Q: What is the target, and what are the two starting sequences?
A: The target is a GRF-type domain-containing protein from Triticum, the wheat genus, and the binder is a 63-residue minibinder.
Target sequence: MVSWDDLPSSSGDDSVTSKAPATIFCEEWRGLAIDLPSFTCQHGTLCEKVVAFESVDTGRRFLTCAQKEVPSCNYVEWVDPEWPDVMKMSQARIWSMYEEETKQNLRQNVLNVEENLKILEEKKKLEKE
Starting binder sequence: NSEEEEEYEELEKIEEPFVDKFKEKLKEIKKKAKNGEEKEKEKKKVLQKILIELIKVFREFLQ

Computed backbone of the complex, before any changes:
């Protein structure tokens, strides 16, 4: 039975608010957003020009409020529309390959630790003899 | 929808080199990485590089 544990959290992630995706700030990715128009939010602060780095939204550009004061503005303005389904599938495939490789590495690390502990236990037995 | 099917096939062809390149880079990382932490850092860097190039190509295709 396949279990989908990705049910969203009850507040802020699901149906009530549009939560902005994770973003990436390294210089090459920021270059994708440099040509976006400048926009000032209701707080009078220039919005940040950012690029999403999250699953099937990866690479979509959006404008978001930079103000950190309370109450904060949770403004999100997407510049790029949702990717077509085939592009989403391509991104999901590559992202899944990355995640599967990470899972395999974690499993091997656990096995390596278990093996090292067995070797140390065997060594201790030999020293007592 | 034969037109949609042809477009889908062309997009799949665009994807294949990037998937192949990611697999190749993952093999290189397995050979060169000294430990698991370094391995994960390099994998994330490769993921970022592959995805940005794929997105640039997709953007040009959509124009």

Q: Where does the binder sit?
A: Its two helices lie mainly against the target's helical stretch from Val86 to Asn109. That surface mixes greasy residues (Met87, Ile94, Trp95, Met97, Tyr98) with charged ones (Arg93, Glu101). Nearby loops and strands add Phe53, Thr58, Gly59, Arg61, Asp80 and Trp83. Every interface described here is a computer model, and every binding effect is a prediction scored from such models, not a measurement.

Q: The first design puts methionine in place of Glu15 and glutamine in place of Glu40. What happens?
A: On the binder's first helix, Glu15 hydrogen-bonds to the target's Ser90 and forms a salt bridge with Arg93. Glu40, on the second helix, only grazes Tyr98 and Thr102. The design is predicted to bind better, so both substitutions enter the parent sequence. Met15 still packs against Ser90, while the binder's Glu16 picks up the salt bridge with Arg93. Perhaps a greasy side chain suits this spot once a neighbor supplies the charge, but the two changes are not separated.

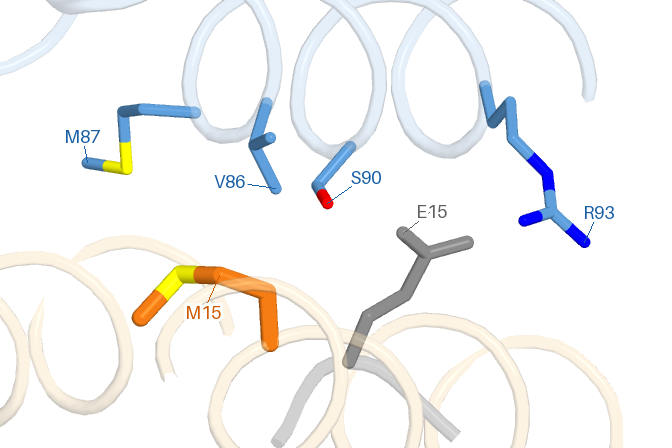
Methionine in place of Glu15, with the old side chain in gray, the new one in orange and the target's Val86, Met87, Ser90 and Arg93 in blue. These views use one predicted model apiece and draw its polar contacts as dashes; the text goes by what most predictions agree on, which may be fewer bonds.

Q: What about leucine in place of Phe18?
A: Phe18, on the first helix, makes only slight contact with the target's Ile94. This design is predicted to bind about as well as the parent sequence, which stays unchanged. Leu18 has no steady contact with the target. The likely reason is that the position has little interface to lose.

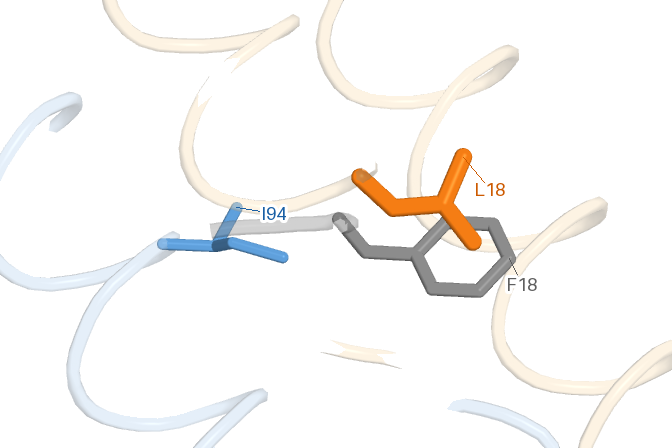
Leucine in place of Phe18, with the target's Ile94.

Q: And isoleucine in place of Val19?
A: Val19 packs against the target's Ser90, Arg93 and Ile94, near the middle of the first helix. With isoleucine, the binder is predicted to bind worse, and valine stays. Ile19 keeps Arg93 and reaches Met97, but loses Ser90 and Ile94. The extra carbon may be more than this close-packed spot takes easily.

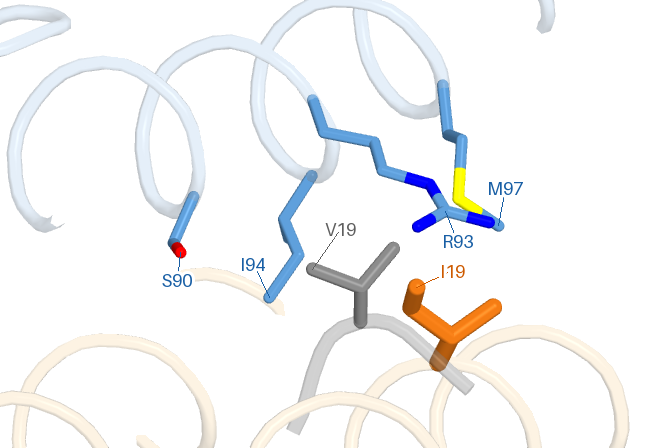
Isoleucine in place of Val19, with the target's Ser90, Arg93, Ile94 and Met97.

Q: The next design has phenylalanine in place of Lys43. How does it fare?
A: Lys43, on the second helix, rests on the target's Tyr98 and Glu101. The substitution is predicted to make the binder bind better, and Phe43 joins the parent sequence. The new ring packs on the same two residues, and the binder's Lys30 now forms a salt bridge with Glu101. An aromatic side chain is probably a better partner for Tyr98 than a charged, flexible one.

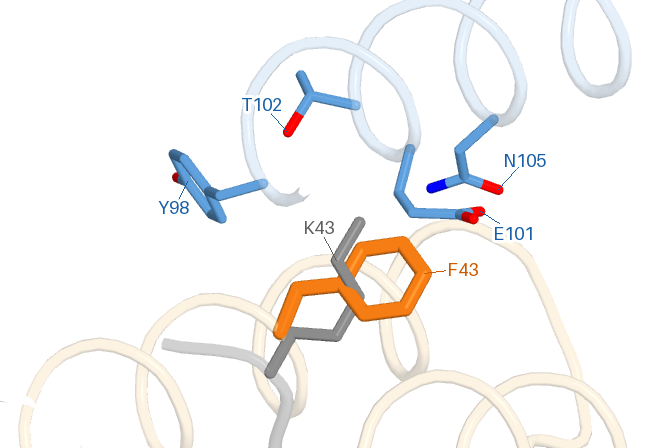
Phenylalanine in place of Lys43, with the target's Tyr98, Glu101, Thr102 and Asn105.

Q: What does alanine in place of Gly36 do?
A: Gly36 sits in the second helix, where its backbone hydrogen-bonds to the target's Asn105. Here too the design is predicted to bind better, and Ala36 is carried forward. The backbone hydrogen bond remains, and the new methyl group packs against Asn109. Alanine also generally favors a helix more than glycine does, which may contribute.

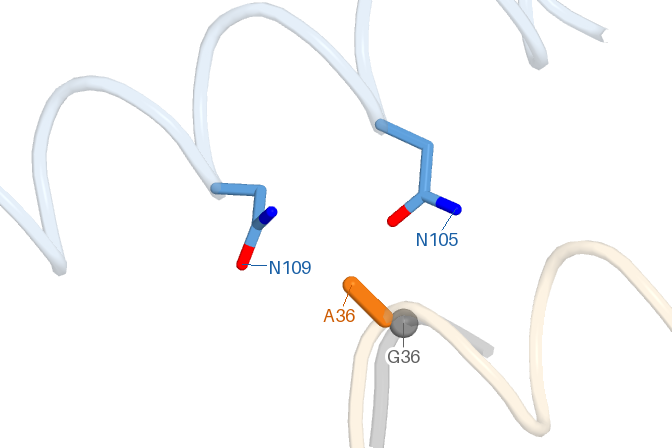
Alanine in place of Gly36, with the target's Asn105 and Asn109.

Q: Now two substitutions together: alanine in place of Lys23 and aspartate in place of Arg59?
A: Lys23 packs on the target's Met97. Arg59, late in the second helix, hydrogen-bonds to the backbone of Gly59, packs on Arg61 despite the like charge, and forms a salt bridge with Asp80. The pair is predicted to bind worse than the parent sequence and is dropped. Ala23 hardly reaches Met97, and Asp59 keeps only a faint contact with Trp83. Reversing the charge removes the salt bridge with Asp80, a plausible cause, though the share of each change is unknown.

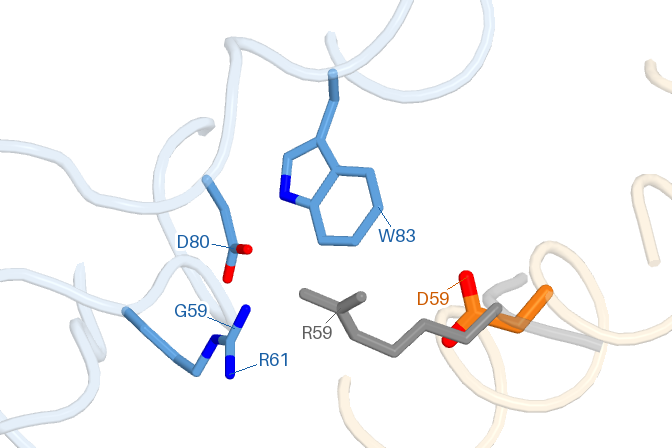
Aspartate in place of Arg59, with the target's Gly59, Arg61, Asp80 and Trp83.

Q: Does valine in place of Ala36 change anything?
A: Ala36 has its backbone hydrogen bond to the target's Asn105 and its packing on Asn109. No real difference in binding is predicted, so alanine stays. Val36 keeps both and also packs on Asn105 and Gln108. Those neighbors are polar, which may be why more greasy surface brings no clear gain.

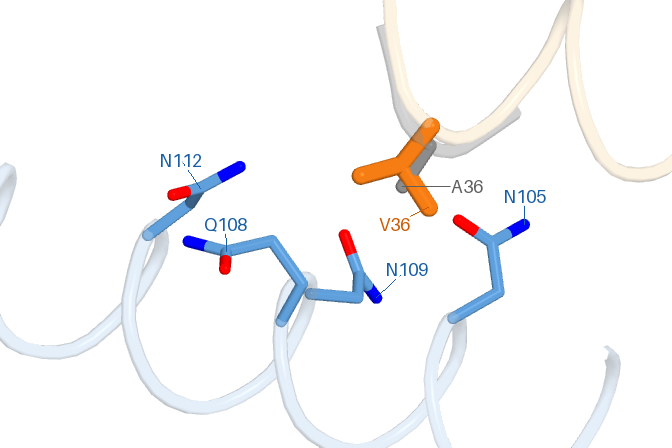
Valine in place of Ala36, with the target's Asn105, Gln108, Asn109 and Asn112.

Q: What about leucine in place of Tyr8?
A: Tyr8, near the start of the first helix, packs on the target's Val86. The design is predicted to bind about equally well, and the parent sequence keeps tyrosine. Leu8 packs on Val86 too. Either side chain seems able to cover this small greasy residue.

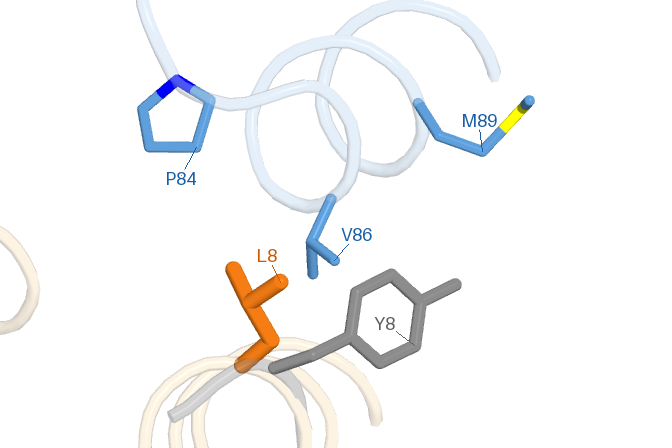
Leucine in place of Tyr8, with the target's Pro84, Val86 and Met89.

Q: And tryptophan in place of Leu51?
A: Leu51, on the second helix, packs among the target's Phe53, Thr58, Ile94 and Trp95. With tryptophan there, the binder is predicted to bind far worse, so leucine remains. Trp51 holds on to Thr58 and Ile94 and touches Gln91, but gives up Phe53 and Trp95. The larger side chain is probably too big for the space leucine fills.

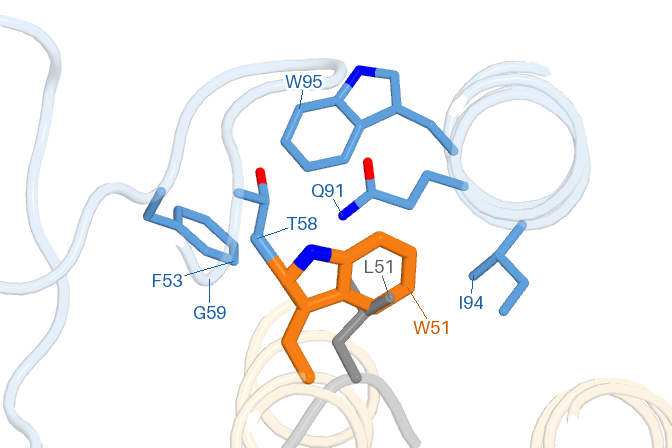
Tryptophan in place of Leu51, with the target's Phe53, Thr58, Gly59, Gln91, Ile94 and Trp95.

Q: Next is tryptophan in place of Arg59, on its own. What is the effect?
A: In the parent sequence, Arg59 has its hydrogen bond to the backbone of the target's Gly59, its packing on Arg61 and its salt bridge with Asp80. The substitution is predicted to make the binder bind worse, and it is not kept. Trp59 packs on Asp80 and Trp83 instead. A large aromatic surface does not appear to make up for the lost positive charge beside Asp80.

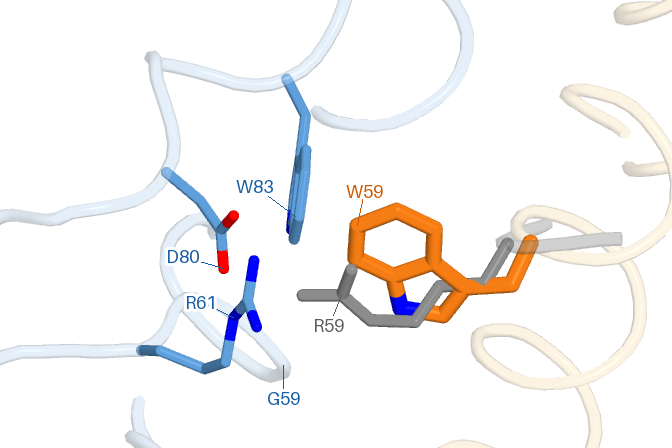
Tryptophan in place of Arg59, with the target's Gly59, Arg61, Asp80 and Trp83.

Q: How does a design with lysine in place of both Phe18 and Leu51 do?
A: Phe18 lies at the edge, lightly touching the target's Ile94, while Leu51 packs on Phe53, Thr58, Ile94 and Trp95. Together the two lysines are predicted to bind far worse, and neither is retained. Lys18 has no steady contact. Lys51 packs on Phe53 and hydrogen-bonds to Thr58, but loses Ile94 and Trp95. Placing a charge among greasy residues is a likely cost, although the design does not isolate position 51.

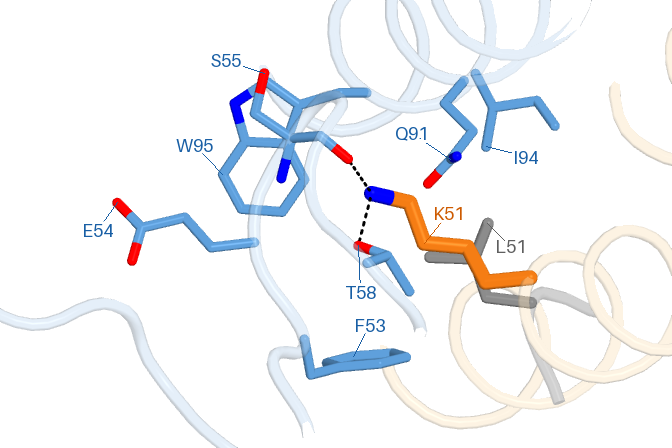
Lysine in place of Leu51, with the target's Phe53, Glu54, Ser55, Thr58, Gln91, Ile94 and Trp95.

Q: What of phenylalanine in place of Leu11 with isoleucine in place of Arg59?
A: Leu11, on the first helix, packs on the target's Pro84 and Val86, and Arg59 makes its polar contacts with Gly59 and Asp80. This combination is predicted to bind worse, leaving the parent sequence as it was. Phe11 keeps Val86 but not Pro84, and Ile59 only brushes Met87. Isoleucine can offer neither a hydrogen bond nor a charge, which may matter here, but Phe11 could share the blame.

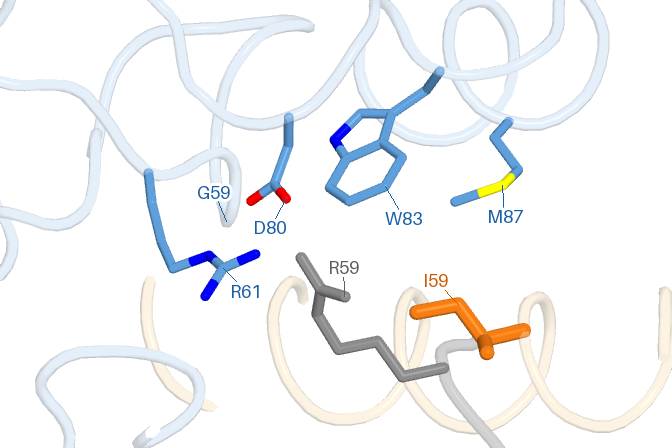
Isoleucine in place of Arg59, with the target's Gly59, Arg61, Asp80, Trp83 and Met87.

Q: And glutamate in place of Leu51 with valine in place of Arg59?
A: These substitutions affect Leu51's greasy contacts with the target's Phe53, Ile94 and Trp95, and Arg59's salt bridge with Asp80. The design is predicted to bind worse, and both original residues stay. Glu51 hydrogen-bonds to Gln91 and Trp95 and still packs on Thr58, while Val59 has no steady contact. New hydrogen bonds probably do not repay the lost greasy packing and salt bridge, but the two effects cannot be told apart.

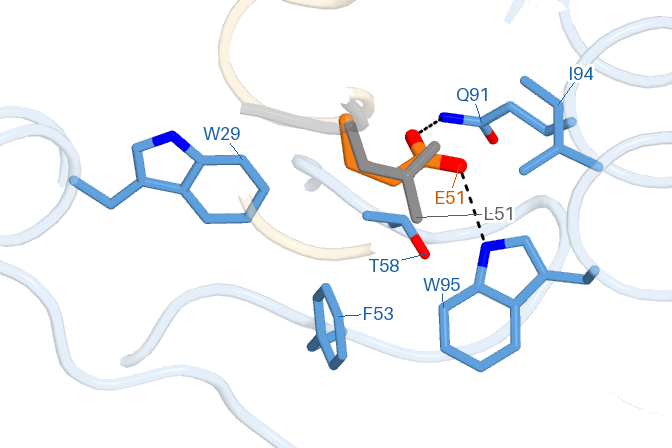
Glutamate in place of Leu51, with the target's Trp29, Phe53, Thr58, Gln91, Ile94 and Trp95.

Q: What does serine in place of Phe58 do?
A: Phe58, toward the end of the second helix, packs on the target's Trp83, Pro84 and Met87. Surprisingly for so large a cut, the predicted binding is about the same; phenylalanine stays. Ser58 touches only Met87, though the binder's Leu62 now packs on Pro84. That may soften the loss.

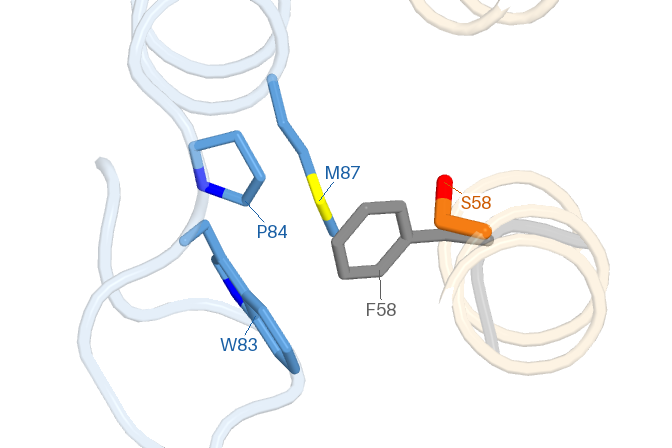
Serine in place of Phe58, with the target's Trp83, Pro84 and Met87.

Q: And methionine in place of Phe58?
A: The same three contacts, to the target's Trp83, Pro84 and Met87, are at stake. Methionine is predicted to bind worse than the parent sequence, so it is set aside. Met58 also keeps only Met87, while the binder's Ile55 and Leu62 move onto Trp83. The contacts do not explain why methionine should do worse than serine.

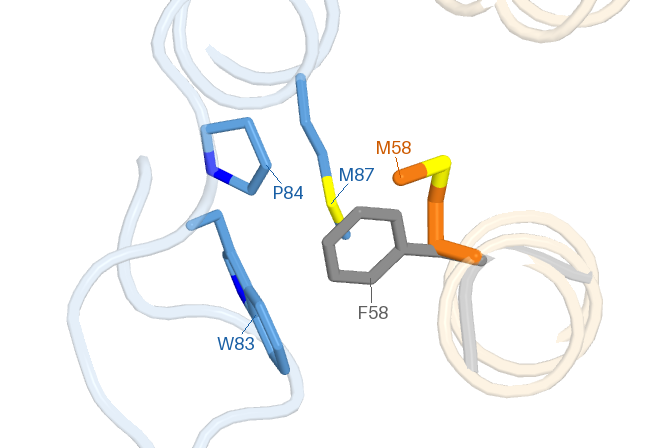
Methionine in place of Phe58, with the target's Trp83, Pro84 and Met87.

Q: How about leucine in place of Phe22?
A: Phe22, on the first helix, packs on the target's Ile94, Met97 and Tyr98. Predicted binding gets worse with this substitution, and phenylalanine is kept. Leu22 still packs on Ile94 and Met97 but loses Tyr98. The smaller side chain, lacking an aromatic ring, probably covers less of this patch.

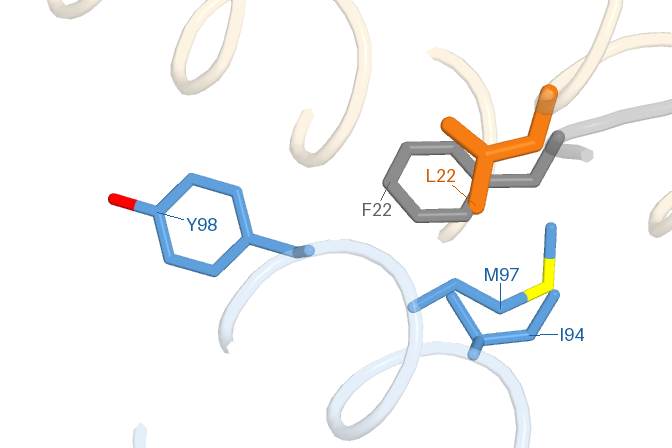
Leucine in place of Phe22, with the target's Ile94, Met97 and Tyr98.

Q: And isoleucine in place of Leu47?
A: Leu47, on the second helix, packs on the target's Trp4, Phe53, Trp95 and Tyr98. The design is predicted to bind about as well as the parent sequence, which keeps leucine. Ile47 trades Phe53 for Ile94 and holds the other three. The two side chains are equally greasy and the same size, so a near tie is reasonable.

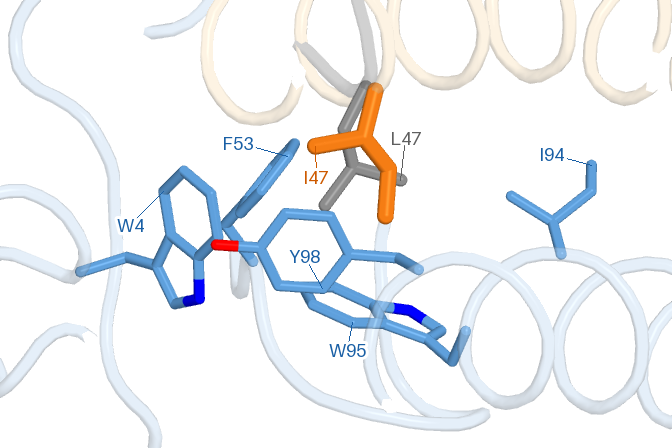
Isoleucine in place of Leu47, with the target's Trp4, Phe53, Ile94, Trp95 and Tyr98.

Q: Which sequence is the overall best?
A: It is the parent sequence carrying Met15, Gln40, Phe43 and Ala36, and it is predicted to bind far better than the starting binder.
Final binder sequence: NSEEEEEYEELEKIMEPFVDKFKEKLKEIKKKAKNAEEKQKEFKKVLQKILIELIKVFREFLQ

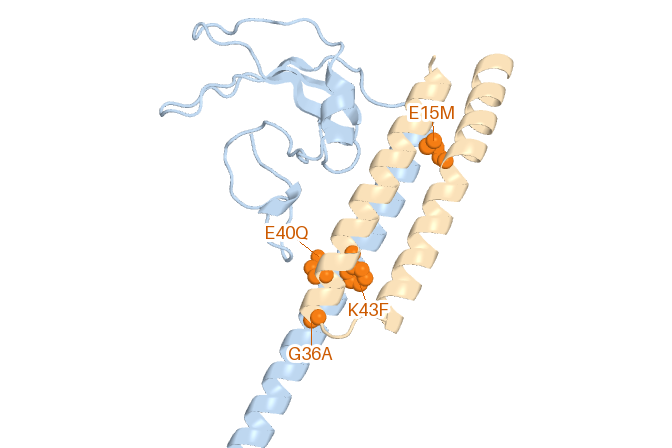
The whole final complex, with the target in pale blue, the binder in pale orange and the side chains that differ from the start as orange spheres.

Q: What, then, does this target want from a binder?
A: The predictions favor a greasy core with charges placed around it. Position 51 carries much of the interface and wants leucine: tryptophan alone is predicted to be far worse, and designs with lysine or glutamate there also lose, though each includes a second change. Phe22 is better kept aromatic against Met97 and Tyr98, and Val19 better left no larger. Phe43 suits Tyr98, and small Ala36 suits the polar stretch around Asn109. Met15 arrives together with Gln40, so its own value is unproven.

Arginine is favored at position 59, beside Asp80. Tryptophan alone is predicted to weaken binding there, and aspartate, isoleucine and valine lose in paired designs. Positions 8, 18 and 47 tolerate the single greasy swaps tried, while position 58 gives no clear rule. What to avoid, on these predictions, is bulk or charge at position 51 and the loss of arginine at position 59.